The starting design was a 120-residue nanobody that sat only uncertainly on its target, with no placement reliable enough to read contacts from. The target was peptide deformylase 1 from Pseudomonas syringae pv. tomato, an enzyme that removes the formyl group from newly made proteins. Every structure and effect described here was computed, and no binding was measured.

Target sequence: MAILNILEFPDSRLRTLAKPVAMVDDGIRQLVDDMFETMYEAPGIGLAATQVNVHKRVVVMDLSEDRSAPMVFINPEIEKLTDEMDQYQEGCLSVPGFYENVDRPQKVRVKALDRDGKPYELVAEGLLAICIQHECDHLNGKLFVDYLSNLKRDRIKKKLEKQHKLNA

Starting nanobody: EVQLVESGGGLVQPGRSLTLSCAASGFTVSKYSMGWYRQAPGKQRELVAAIHYRSTDYIDSVRGRFTISRDNAKNSIYLQMNSLRPEDTALYYCARFIPGMGGVYEAKYWGQGTQVTVSS

Computed backbone of the complex, before any changes:
């Protein structure tokens, strides 16, 4: 298992549309394992393959405090089940140090493949609904900062660009 | 019940070494990010070293001198402190972190602390 490099906003590779996984093989399972290692090490509760410069529709999540509830979403499809919105202060491993309120549907249906390529679905609410929508946005090249005003997003962009120059 | 018990502090001369220990109970240390904080008299508590799933991190003033480590069999973390300076004098605390969105974590559980005093 390997630690992958996490891309940071405003890196243009974060804007890449991820391609569906044709077959869940040992290569995809290795990617899933590497993504979990990377997510746990950060640490984080969700990671999309786009964030590690892999343009495949793969999401990993674990909402537990103790790494005991790993979840895998391959080729996830989301259906909004309500017009009711939850506001949540979101953060992202690809936008380090910034947290902003984002409104999302409070309830969604998710259809995906598991680690073995087996189809499944679930109805997500609460933090699970927030996180899965956040991670699936990455697969479509979308970041939570895209929900913010242009002024606020530009401020975040400039701060991160400055930080990257100092760390280079 | 989560408990963290620090030990190994003491009075030492500059340039000497100490090893701090933190025994954990009520949870498995390998499942969490853990860290050492210190609080010098009249100052705010500051992070000194952290150990994550597979990596370690340090503040610049201790990098190369201090080493954080974990012993899963003893359910403990350690801080090896070499080349101690008077500026390292502080009450040292063991802490357990929780993860959140965006890689931010917060120390949620603390020990009682162990005093390190470096003076000639």
């Amino acid at each position: 298992m390997a630690i992958l490099n996490i891309l940071e906003f405003p890196d243009s590779r974060l804007r890449t549309l991820a391609k569906p996984v044709a077959m869940v093989d040992d290569g995809i399972r290795q990617l899933v394992d590497d993504m979990f290692e990377t997510m746990y090490e950060a640490p984080g509760i969700g990671l999309a393959a786009t964030q590690v410069n892999v343009h495949k529709r793969v999401v990993v999540m674990d909402l537990s405090e103790d790494r005991s509830a790993p979840m895998v979403f391959i080729n996830p499809e989301i259906e909004k089940l309500t017009d009711e919105m939850d506001q949540y202060q979101e953060g992202c491993l690809s936008v380090p140090g910034f947290y902003e309120n984002v409104d999302r549907p409070q309830k969604v249906r998710v259809k995906a493949l598991d680690r073995d390529g087996k189809p499944y679905e679930l109805v997500a609410e609460g933090l699970l609904a927030i996180c899965i929508q956040h991670e699936c946005d990455h697969l479509n090249g979308k970041l939570f900062v895209d929900y913010l005003s242009n002024l606020k997003r530009d401020r975040i962009k400039k701060k991160l660009e400055k930080q990257h120059k100092l760390n280079a | 019940e989560v408990q963290l018990v620090e030990s190994g502090g003491g009075l030492v001369q500059p340039g000497r070494s100490l090893t701090l220990s933190c025994a954990a109970s009520g949870f498995t240390v390998s499942k969490y990010s853990m860290g050492w904080y210190r609080q010098a008299p009249g100052k705010q508590r500051e992070l000194v070293a952290a150990i994550h799933y597979r990596s370690t991190d340090y503040i610049d003033s201790v990098r190369g001198r201090f080493t954080i480590s974990r012993d899963n069999a003893k359910n403990s973390i350690y801080l090896q402190m070499n080349s101690l300076r008077p500026e390292d004098t502080a009450l040292y605390y063991c802490a357990r972190f929780i993860p959140g969105m965006g890689g931010v974590y917060e120390a949620k559980y603390w020990g009682q602390g162990t005093q390190v005093t470096v003076s000639s």

Residues were numbered sequentially along each chain, not by an antibody scheme. Each design was made from the best one so far, called the template.

K31H+G102H+Y105F was expected to be a weaker binder than the starting nanobody. It put histidines into CDR1 and CDR3 and removed a hydroxyl from CDR3. Neither design had a dependable pose, so contacts could not explain the result, and the template stayed unchanged.

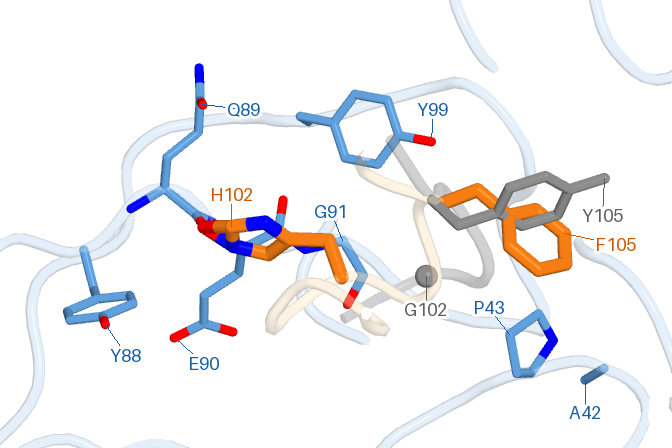
G102H and Y105F near target P43, Y88, E90 and Y99, with old side chains in gray, new ones in orange and target residues in blue. Only one of the repeated predictions is pictured each time, with dashes for its possible hydrogen bonds; the text counts only contacts that most of the models share.

Y53R+F97A+V104Y was predicted to make little difference. In CDR2, R53 formed salt bridges with target E37 and E41 and lay against target Y40, but also approached the like charge of target R67. In CDR3, A97 made no lasting contact, while Y104 rested on target P43 and made a backbone hydrogen bond to target Y99. Gains and costs may have cancelled, and the set was not kept.

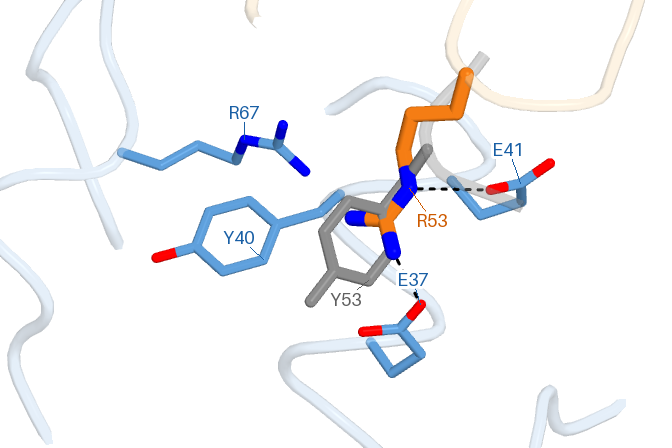
Y53R with target E37, Y40, E41 and R67.

M101T, in CDR3, was predicted to be harmful and was dropped. A long, flexible, nonpolar side chain became a short, branched, polar one, but the pose remained too uncertain to show what had been lost.

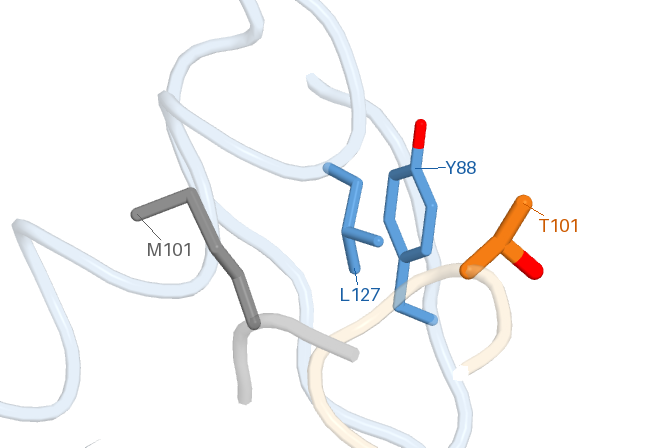
M101T near target Y88 and L127, with the old binder laid onto the new pose.

With M101Q, the nanobody was also expected to bind more weakly than the starting template, again without a settled pose. Glutamine has roughly the reach of methionine, so the two results suggested that length alone was insufficient here and that nonpolar character mattered.

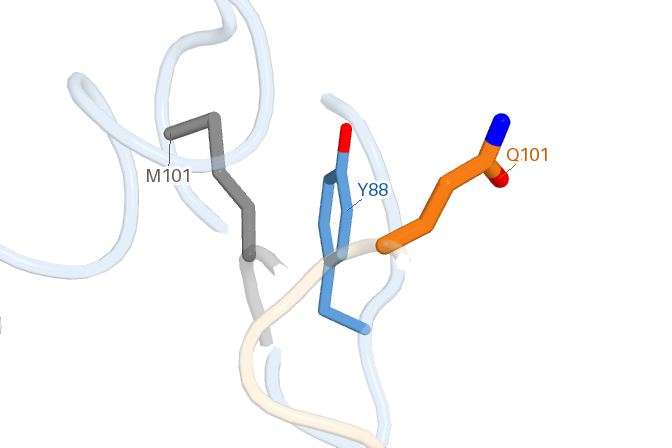
M101Q near target Y88, with the old binder superimposed on the new pose.

Y53T gave a weaker predicted binder and was set aside. It removed an aromatic ring from CDR2, but with the placement still unresolved, no particular contact could be blamed.

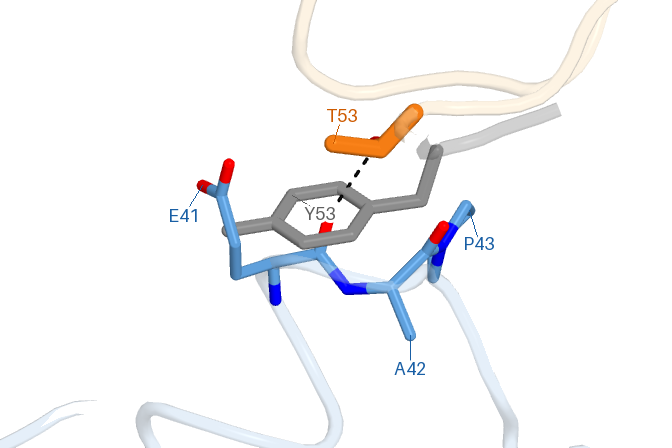
Y53T near target E41, A42 and P43, with the old binder laid onto the new pose.

S55K was expected to be a far stronger binder and became the template. The nanobody now had a defined pose, in which the CDR2 lysine lay against E41 on a target helix. A long, positive side chain plausibly suited this acidic stretch, although the modelled contact was packing rather than a salt bridge.

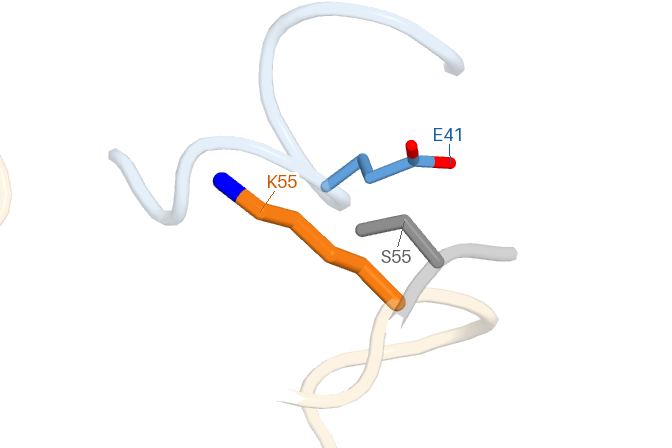
S55K beside target E41.

On that template, K31D was predicted to be very harmful and was discarded. In CDR1, K31 had leaned on target D66 and made a backbone hydrogen bond to target R67. With aspartate, the nanobody no longer had a reliable pose. A negative charge facing target E65 and D66 was a likely source of repulsion.

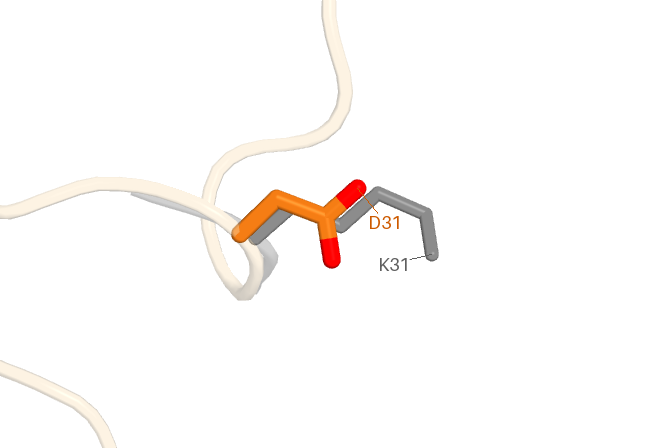
K31D, with the old binder overlaid on the new pose and no target residue close enough to draw.

V104S was predicted to be helpful and joined K55 in the template. Valine and serine both touched target Y99 from this CDR3 position. Elsewhere, binder S33 lost its hydrogen bond to target R67, and binder Y105 eased away from target P43. These contacts did not explain the gain.

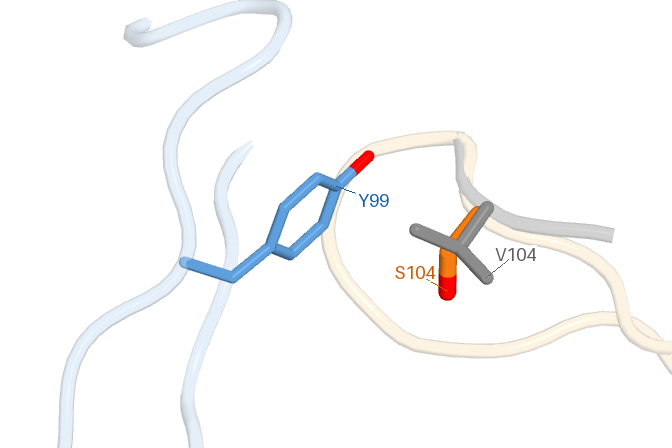
V104S beside target Y99.

K55N was expected to weaken binding, so the lysine stayed. Asparagine still lay against target E41, and both it and binder R54 gained backbone hydrogen bonds to that residue. Binder S33 recovered its bond to target R67, while binder G103 lost a backbone bond with target P43. Since lysine outdid both serine and asparagine, its charge or reach probably counted for more than the added hydrogen bonds.

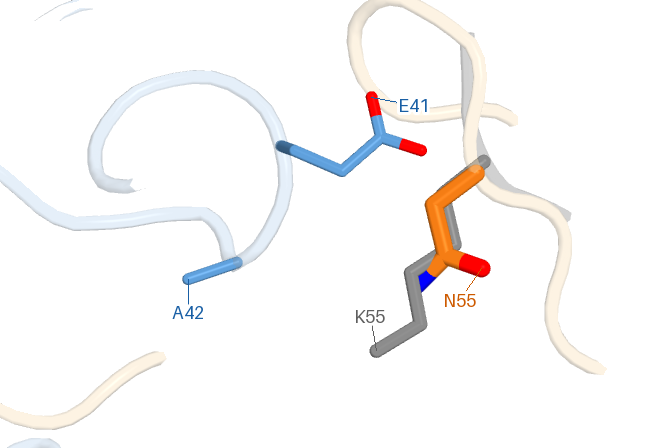
K55N with target E41 and A42.

H52G was predicted to be harmless but no improvement, and was not carried forward. The CDR2 histidine had rested on target P43, whereas glycine only grazed target R67. Binder R54 and K55 gained backbone hydrogen bonds to target E41, and binder S33 took over from S30 in bonding to target R67, but binder S104 came off target Y99. The new contacts may have compensated for the missing ring.

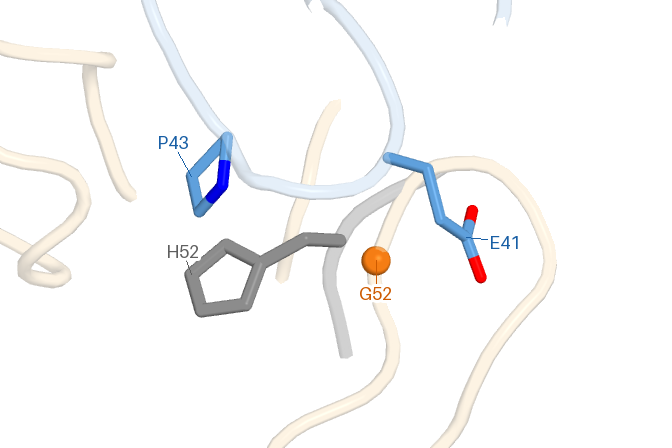
H52G with target E41 and P43.

Y53T, now made on the template carrying K55 and S104, was expected to be a weaker binder and was rejected. The tyrosine had hydrogen-bonded to target E37 and spread across target E37, Y40, E41 and R67, while threonine reached only E41. CDR1 also lost its backbone bonds to target R67 and its Y32 contact with target E65. Despite new contacts from binder R54 and Y109, a small side chain apparently could not replace one spanning both helix and loop.

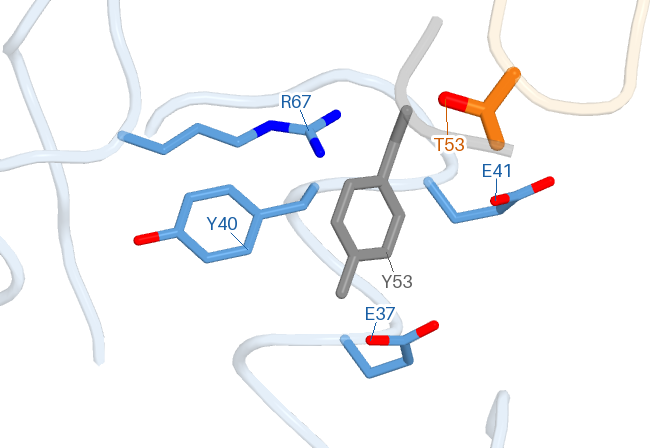
Y53T with target E37, Y40, E41 and R67.

For G102M, the prediction was a far weaker binder, and glycine was retained. G102 had made a backbone hydrogen bond to target Y99. Methionine instead settled among target I45, E90, I130, C131 and H134, with a main-chain bond to target G91. That looked attractive locally, but binder S30 and K31 lost their bonds to target R67, and binder Y53 its packing against target E41. Accommodating the methionine seemed to pull the other loops out of position.

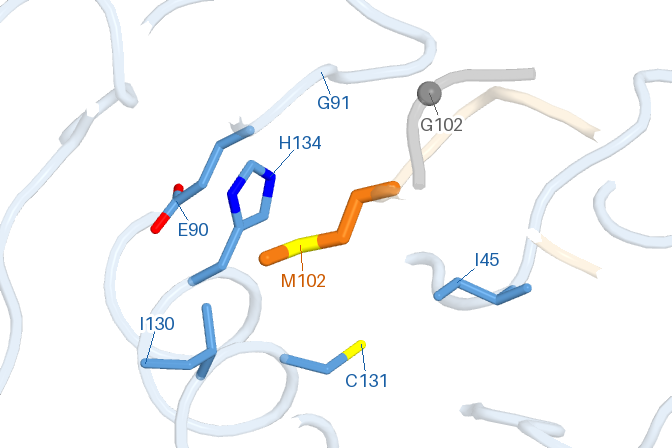
G102M among target I45, E90, G91, I130, C131 and H134, with the old binder laid onto the new pose.

H52Y+G100L+Y105F was predicted to be helpful, and all three replacements entered the template. Y52 kept a CDR2 ring against target P43. In CDR3, G100 had only brushed target G44 and I45, whereas leucine packed against target Y99, and F105 sat on target P43, which the tyrosine had scarcely reached. Binder S104 switched from packing against target Y99 to hydrogen bonding with it. Better nonpolar cover of these two target rings was a reasonable explanation, though no single replacement could be credited.

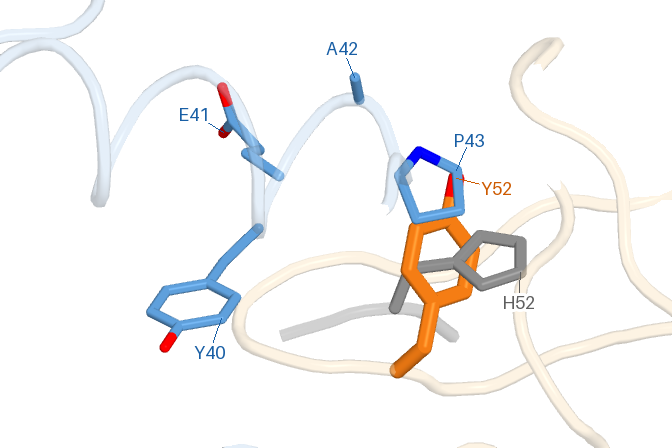
H52Y with target Y40, E41, A42 and P43.

G102H, this time alone, was predicted to be severely harmful and was not adopted. Histidine preserved the backbone bond to target Y99, touched target G91, C92, L93, P96 and Y99, and hydrogen-bonded to the C92 backbone. Other binder residues lost out: L100 left target Y99, M101 left target G91, and R54 lost its salt bridge to target E37. As with methionine, bulk here appeared to disturb more than it added, perhaps also because the loop needed glycine's backbone freedom.

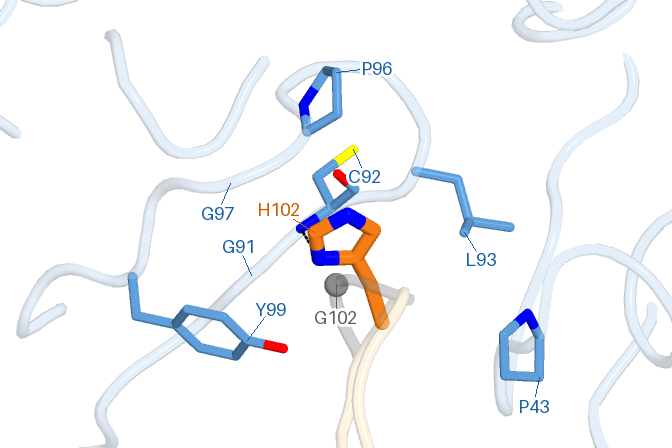
G102H near target G91, C92, L93, P96 and Y99.

F97L was expected to give a stronger binder and was kept. Neither side chain made persistent contact with the target, but nearby binder P99 gained packing against target P43. The benefit was therefore probably indirect, with the smaller leucine letting CDR3 settle differently.

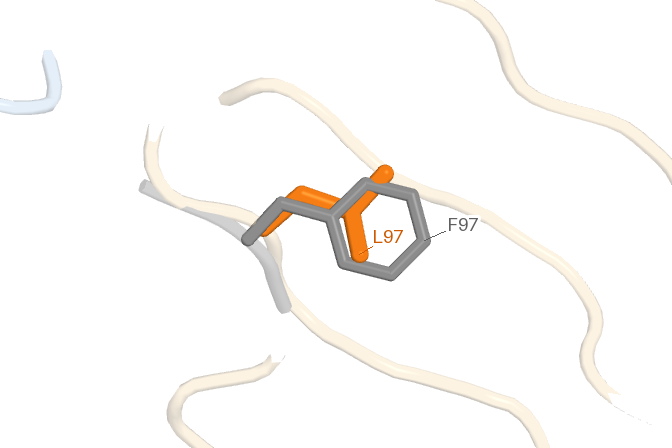
F97L, with no target residue near enough to be shown.

The best design overall was H52Y+S55K+F97L+G100L+V104S+Y105F. It had a confidently modelled interface and was expected to be a far stronger binder than the starting nanobody.

Final sequence: EVQLVESGGGLVQPGRSLTLSCAASGFTVSKYSMGWYRQAPGKQRELVAAIYYRKTDYIDSVRGRFTISRDNAKNSIYLQMNSLRPEDTALYYCARLIPLMGGSFEAKYWGQGTQVTVSS

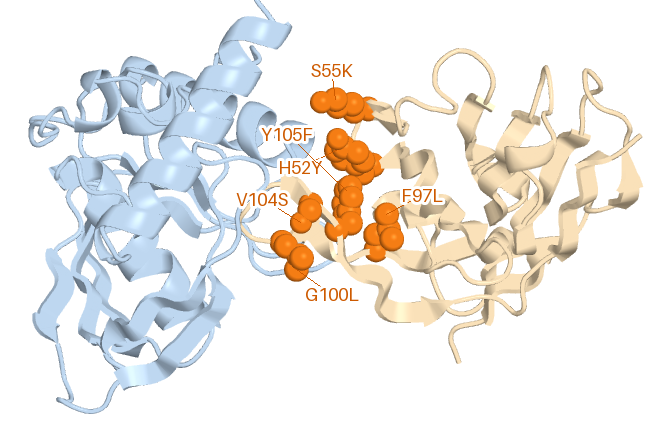
The whole final complex, with the target in pale blue, the binder in pale orange and side chains that differ from the start as orange spheres.

Taken together, the predictions favored a binder that met two acidic patches with positive and aromatic side chains. At the target helix bearing E37 and E41, binder R54 supplied a salt bridge, K55 a long cationic side chain, and Y53 a broad ring with a hydrogen-bonding hydroxyl. At the target loop bearing E65 and D66, binder R96 and K108 formed salt bridges to E65, with binder Y32 and I98 packed alongside.

Elsewhere, the predictions favored nonpolar cover. Binder Y52, P99 and F105 gathered around target P43, and binder M101 reached into the pocket lined by target I45, Y88, E90, G91, C131 and H134. Target Y99 took packing from binder L100 and hydrogen bonds from the small binder residues G102 and S104. Behind these contacts, leucine was preferred to phenylalanine at binder position 97.

The binder changes predicted to be worth avoiding were an acidic residue at 31, a short side chain at 53, a small neutral one at 55, polar substitutes for M101, and bulk at 102. Extra contacts at one residue were a poor guide to predicted binding when they came at the expense of those the rest of the nanobody already made.